The target is a Rap1a/Tai family immunity protein from Desulfobulbus sp., or possibly one domain of it. Its binding site is a largely helical surface, with aromatic and small residues in the middle and charged side chains around the rim.

Target sequence: MKFFIVALSLLMASMAHAAENREFHVKNAEGLVEICGVSKEDPQYEKAKAFCHGYLVGAYQYYNATVEEKDRFICSSNQNISLSEVTNSFVAWAKRHPEYMKDQAADTLFRYLGEKYPCGSGK

Starting binder, an 80-residue miniprotein: DDDDDDLSEEERYLELIYYAAAELLKKGIENYTEEEIREALKKYVPPDEPEDLIEDLVEAMKIFIEGYQIFLKAAKSRNQ

Modelled complex:
Amino acid sequence: MKFFIVALSLLMASMAHAAENREFHVKNAEGLVEICGVSKEDPQYEKAKAFCHGYLVGAYQYYNATVEEKDRFICSSNQNISLSEVTNSFVAWAKRHPEYMKDQAADTLFRYLGEKYPCGSGK
Amino acid sequence: DDDDDDLSEEERYLELIYYAAAELLKKGIENYTEEEIREALKKYVPPDEPEDLIEDLVEAMKIFIEGYQIFLKAAKSRNQ
Repeated sequence: MKFFIVALSLLMASMAHAAENREFHVKNAEGLVEICGVSKEDPQYEKAKAFCHGYLVGAYQYYNATVEEKDRFICSSNQNISLSEVTNSFVAWAKRHPEYMKDQAADTLFRYLGEKYPCGSGK
Repeated sequence: DDDDDDLSEEERYLELIYYAAAELLKKGIENYTEEEIREALKKYVPPDEPEDLIEDLVEAMKIFIEGYQIFLKAAKSRNQ
């Protein structure tokens, strides 16, 4: 009887460990939004947020390195913006725009950033 | 109840991961060893934190770097 209790505990630990090995796939914007919008109650919440933040940082670093100043369309110089704030705002915006969810994730992300942080004061 | 600390603690850990990963990514190395990741994290994590927290942060940092690299791969494919 005690042997079954020990064996059951080992199985439960193995199942929990397997669940922690979730793969993150970004086929399109919907995939990115699902990762970035994972609930705090999900056991993979911190890992999903880490992936999302890495993707966002990659996008911004690529943009800064490759887009000439005359062609810039994302301007955030006057704002103190956290990655968590950008992530949550992106997810909320994306849910209001189901027409973009089948598009490339990078394209949809830049569309959001350009709308949220436009260059110029609207003049 | 400890309602105030959940927001600051989660943001603190994600911020530590961001700074440690940014330090490694400046080197331009595509593959980082687990020891390099741990060393970068230990520059920002208090020395008295438990080892299982360090291991959790190491795994999260690997995933952060993966997200960064997946974007770069997608961007290169799009621009070719």

All structures and outcomes described here are computed predictions, not measurements. At the start, binder helix 3 lies along the target helix that runs from Tyr45 to Tyr62, presenting Ile63, Phe64, Tyr68, Ile70 and Phe71, while binder helix 1 adds Glu10, Leu14 and Tyr18. Each mutant is made from the running best and compared with it.

Carrying K43V/A60I, the binder is probably a stronger binder than the starting design. Position 43, in helix 2, makes no lasting target contact as lysine or valine. In helix 3, Ala60 only grazes target Ala50, and the longer isoleucine also brushes target Glu46. The binder shifts, taking its Glu10 away from the like charge of Glu46. Added nonpolar contact and reduced repulsion may both help, though neither replacement is tested alone. This mutant becomes the running best.

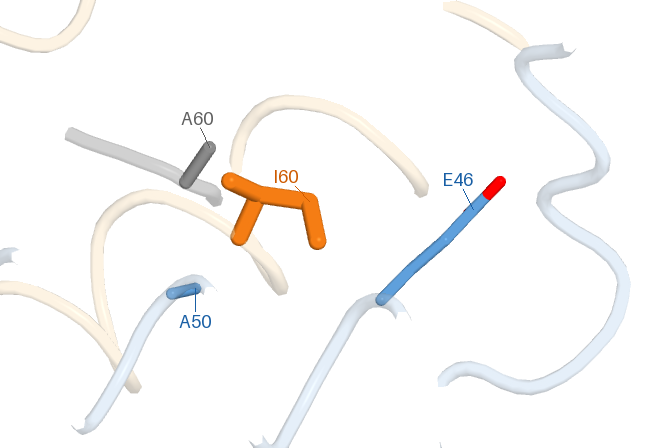
A60I beside target Glu46 and Ala50, with the old side chain in gray, the new one in orange and target residues in blue. Only one of the repeated predictions is pictured each time, with dashes for its possible hydrogen bonds; the text counts only contacts that most of the models share.

With Y18F/E59K, predicted binding comes out much weaker than for the running best, and the binder cannot be placed reliably. In the running best, binder Tyr18 hydrogen-bonds to target His53 through a hydroxyl that phenylalanine lacks. Binder Glu59 rests against target Lys47, where a lysine would bring two positive charges together. Either change could be responsible.

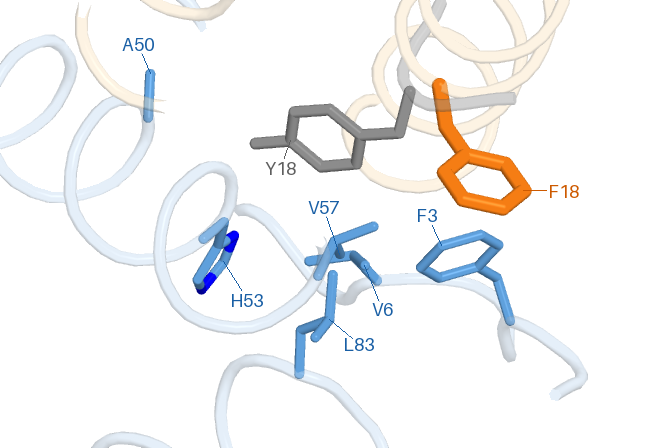
Y18F, overlaid on the earlier pose, near target Ala50, His53, Val57 and Leu83.

The complex formed by the target and the binder bearing I60E/I63V is likely looser than with the running best. Binder Glu60 trades light nonpolar contact for a negative charge close to target Glu46, and the pose shifts. Val63 keeps the isoleucine's partners, target Phe24, Lys47, Ala50 and Phe51, with one carbon fewer. Repulsion is the more visible cost, although thinner packing may contribute.

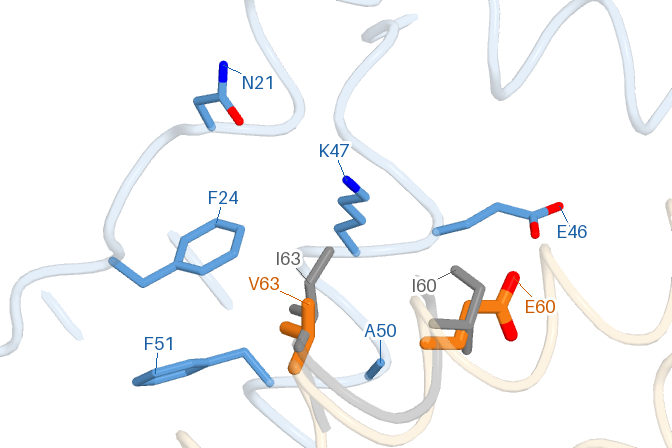
I60E/I63V with target Phe24, Glu46, Lys47, Ala50 and Phe51.

With R12L/E59R, the binder is expected to bind less tightly. Position 12, in helix 1, stays clear of the target in both forms. Where binder Glu59 lies against target Lys47, arginine makes only glancing contact, and the binder moves. A positive charge here may be poorly suited to the neighboring lysine.

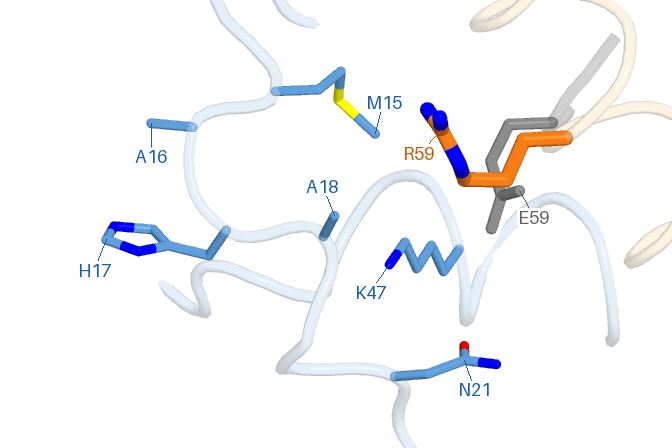
E59R near target Asn21 and Lys47.

Predicted effect on affinity, Y19R/R78N: essentially none. Position 19, in helix 1, holds no target contact before or after. At the end of helix 3, the short, neutral Asn78 gives up the salt bridge from binder Arg78 to target Asp107, and the pose shifts. This bridge may be worth little, as is common for ion pairs exposed to water. The running best is unchanged.

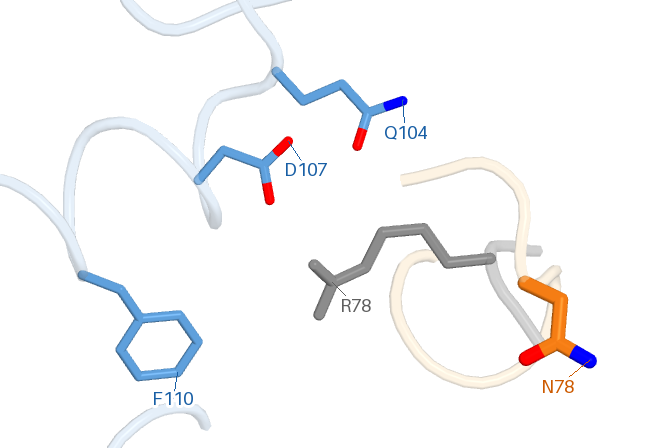
R78N with target Gln104, Asp107 and Phe110.

If the binder is given D4L/E10A, it will likely bind the target about as well as before. Position 4, in the N-terminal loop, remains off the interface. Binder Glu10 has no persistent partner in the running best, whereas alanine settles against target Tyr45 and Glu46. In the shifted pose, binder Leu14 gains target Lys49, Ala50 and His53. However, the hydrogen bond from binder Tyr18 to His53 is lost, as is packing of binder Ile63 on target Ala50 and of binder Glu66 on target Phe51. Gains and losses appear to cancel, and the mutant is not kept.

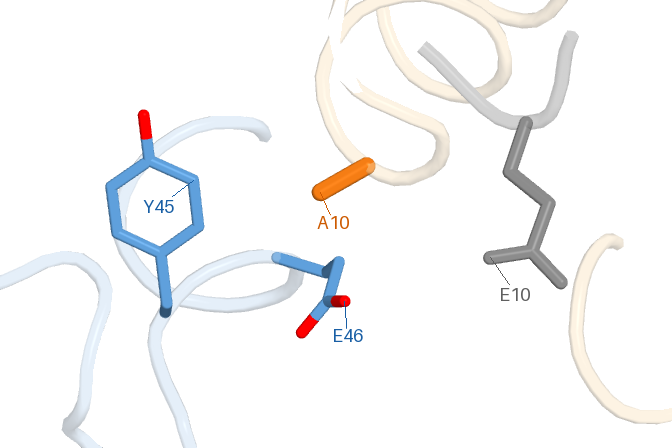
E10A beside target Tyr45 and Glu46, with the earlier binder overlaid on the new pose.

Carrying E15L/Y68K, the binder is probably far weaker than the running best, and no dependable pose emerges. Binder Glu15, in helix 1, has no regular target partner. Binder Tyr68 covers target Gly54, Val57, Gly58 and Gln61, and hydrogen-bonds to Gln61. Glycines leave a shallow, flat patch on a helix that suits an aromatic ring much better than a flexible, charged lysine, making Y68K the likelier cause.

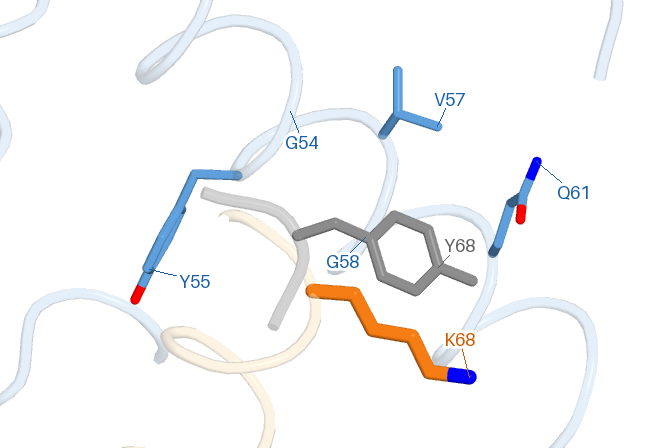
Y68K, overlaid on the earlier pose, against target Gly54, Val57, Gly58 and Gln61.

With D2P/Y18D, modelled binding comes out stronger than for the running best. Position 2, in the N-terminal loop, has no stable target contact either way. Binder Asp18 preserves the hydrogen bond to target His53 and also packs against His53 and Leu83, so a short carboxylate may let helix 1 sit more snugly. As the pose shifts, binder Leu14 gains target Lys49, while binder Ile63 leaves target Ala50. Binder Glu10 returns close to target Glu46, suggesting that this repulsion is tolerable. Both replacements are carried forward.

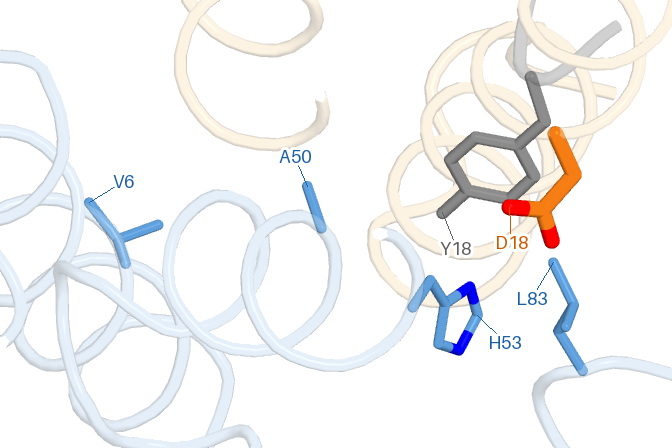
Y18D with target Ala50, His53 and Leu83.

The complex formed by the target and the binder bearing I63Q/I70F is likely much looser than with the running best, and its arrangement is uncertain. Binder Ile63 normally sits among target Phe24, Lys47 and Phe51, and binder Ile70 against target Phe51 and Tyr55. Glutamine brings a polar amide to this mostly nonpolar surface, and phenylalanine may be too bulky for the space at position 70. Their effects cannot be separated.

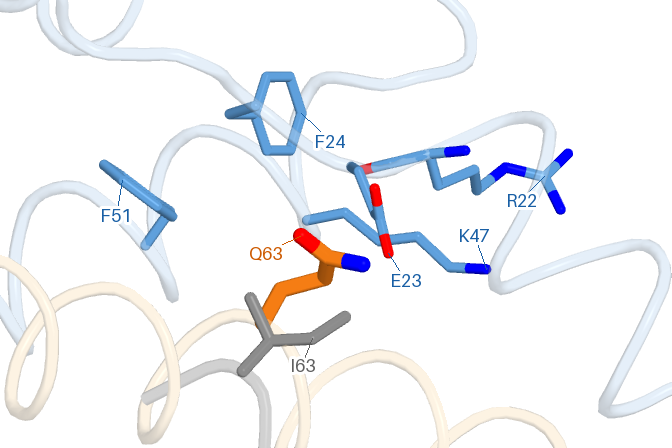
I63Q near target Phe24, Lys47 and Phe51.

With Y68P/F71Q, the binder is expected to bind far less tightly, and it finds no convincing position. Proline removes the ring of binder Tyr68 and the backbone NH, at a residue whose backbone hydrogen-bonds to target Gly54; it is also liable to distort helix 3. Glutamine replaces binder Phe71, which fills a hollow lined by target Tyr55, Gly58, Ala59, Tyr62, Ala106 and Phe110. Either loss could plausibly undo the center of the interface.

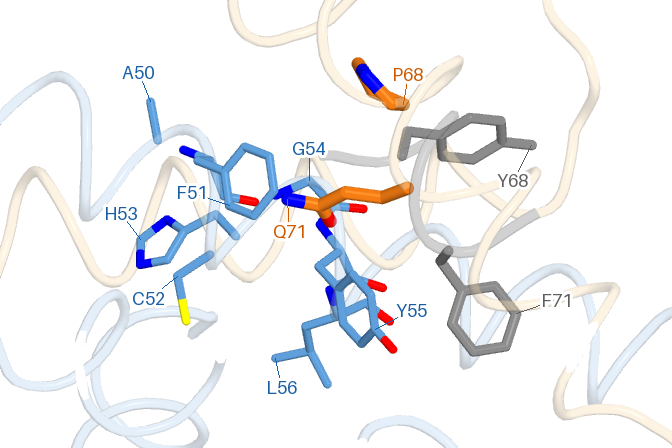
Y68P/F71Q, overlaid on the earlier pose, near target Phe51, His53, Gly54 and Tyr55.

Predicted effect on affinity, D6L/L25D: strongly detrimental, with no reliable pose. Loop residue Asp6 of the binder has no settled contact, and Leu25, in helix 1, merely skims target Val57 and Gln61. Such light contacts do little to explain so large a change. Aspartate may be costly beside the nonpolar valine, or may disturb the binder's own helical packing.

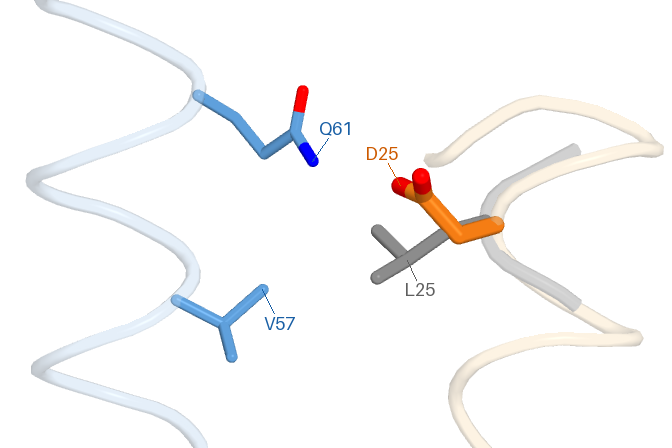
L25D, overlaid on the earlier pose, beside target Val57 and Gln61.

If the binder is given D18N/E59K, it will likely bind the target much worse. Asparagine is almost the size of aspartate but uncharged, and binder Asn18 loses the hydrogen bond to target His53, only brushing His53 and Leu83. The pose shifts, breaking the backbone hydrogen bond from binder Tyr68 to target Gly54 and the contact of binder Arg78 with target Gln104. The carboxylate may be the better partner for histidine. Position 59 now has no lasting contact with either side chain, but an effect of its charge reversal cannot be excluded.

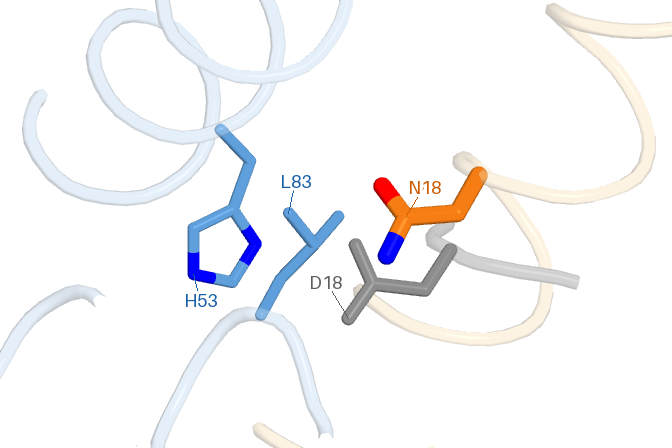
D18N with target His53 and Leu83.

Carrying D18S/F71Y, the binder is probably a much weaker binder than the running best. Ser18 loses target His53 and scarcely reaches target Leu83. Tyr71 keeps the same neighbors as phenylalanine, but brings a hydroxyl into a largely nonpolar hollow. Elsewhere, binder Ile63 regains target Ala50 and binder Tyr68 stops packing on target Gln61. The lost histidine contact is the clearest change, though burying the hydroxyl could also be costly.

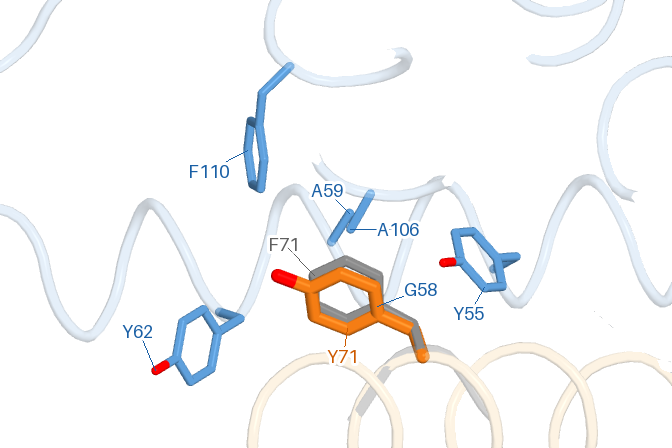
F71Y among target Tyr55, Gly58, Ala59, Tyr62, Ala106 and Phe110.

With E10A/A74Y, computed binding comes out stronger than for the running best. Binder Ala10 removes the negative charge beside target Glu46 and packs on both Tyr45 and Glu46. In helix 3, Ala74 makes no lasting contact, whereas tyrosine reaches across to pack on target Gln104 and Ala106 and hydrogen-bond to Gln104 and Asp107. Binder Arg78 stops packing on Gln104. Because E10A brings no net gain alongside D4L, Tyr74 is the likelier contributor, although the background differs and neither is isolated. This mutant becomes the running best.

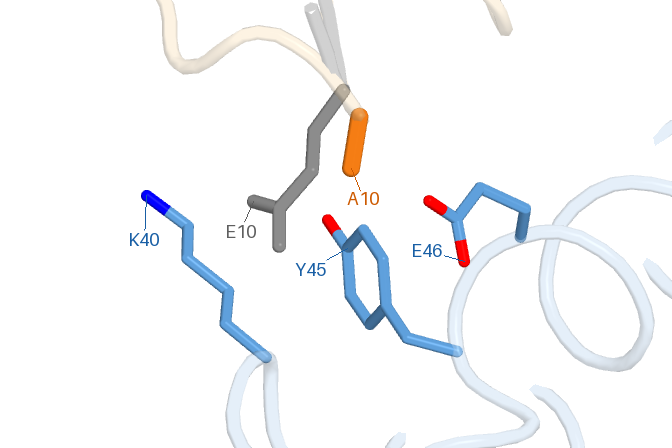
E10A with target Lys40, Tyr45 and Glu46.

The complex formed by the target and the binder bearing I60T/I63Q is likely far looser than with the running best. Binder Thr60 loses the isoleucine's packing on target Glu46, and Gln63 loses target Phe24, Lys47 and Phe51. The binder shifts, so that its Ala10 leaves target Tyr45 and Glu46 and its Glu11 no longer forms a salt bridge with target Lys40. The two isoleucines appear to hold this end of the interface in place.

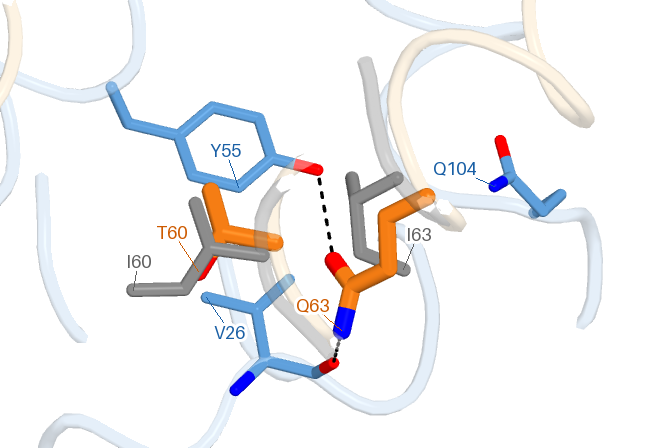
I60T/I63Q with target Val26, Tyr55 and Gln104, the earlier binder overlaid on the new pose.

With E23D/L72I, the binder is expected to bind about as tightly. Position 23, in helix 1, stays away from the target. Binder Ile72 gains a contact with target Gly58 that leucine lacks, while binder Tyr74 loses its hydrogen bond to target Asp107. These small changes may offset each other, and the mutant is not kept.

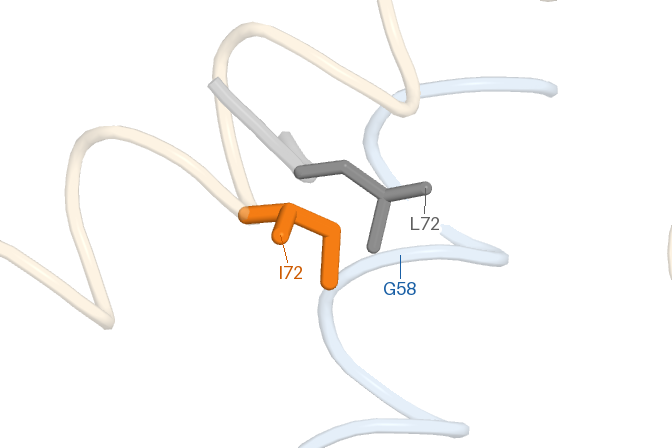
L72I beside target Gly58.

The best design overall carries D2P/E10A/Y18D/K43V/A60I/A74Y. It is predicted to bind far better than the starting design, with a confidently modelled interface.

Final sequence: DPDDDDLSEAERYLELIDYAAAELLKKGIENYTEEEIREALKVYVPPDEPEDLIEDLVEIMKIFIEGYQIFLKYAKSRNQ

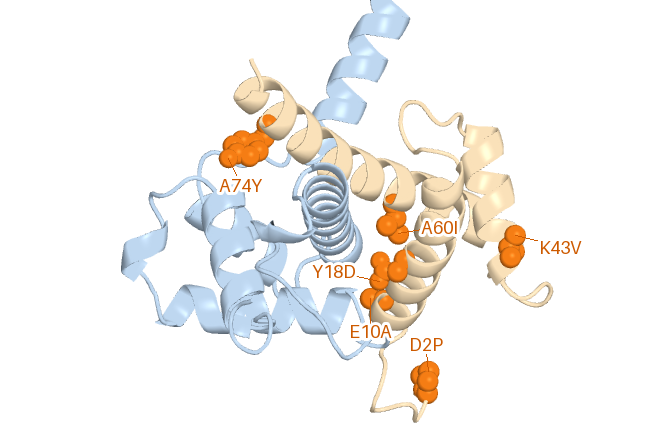
The final complex, with the target in pale blue, the binder in pale orange and side chains that differ from the start as orange spheres.

For this target, the predictions favor a nonpolar and aromatic face on binder helix 3. Isoleucines at 60, 63 and 70 cover the surface from target Glu46 to Phe24, Phe51 and Tyr55. Binder Phe64 and Tyr68 lie over the patch around target Gly54, and binder Phe71 fills the hollow by target Tyr62 and Phe110. At the rim, they favor a tyrosine at binder position 74 that reaches target Gln104 and Asp107, while the salt bridge from binder Arg78 seems dispensable. On helix 1, they favor a hydrogen bond from position 18 to target His53, with aspartate in the best design, supported by Leu14 and a small, uncharged residue at 10.

With the caveat that all replacements come in pairs, the predictions argue against polar or charged side chains at binder positions 60, 63 and 71, lysine or proline at 68, a positive charge at 59, aspartate at 25, and residues at 18 that give up the bond to target His53.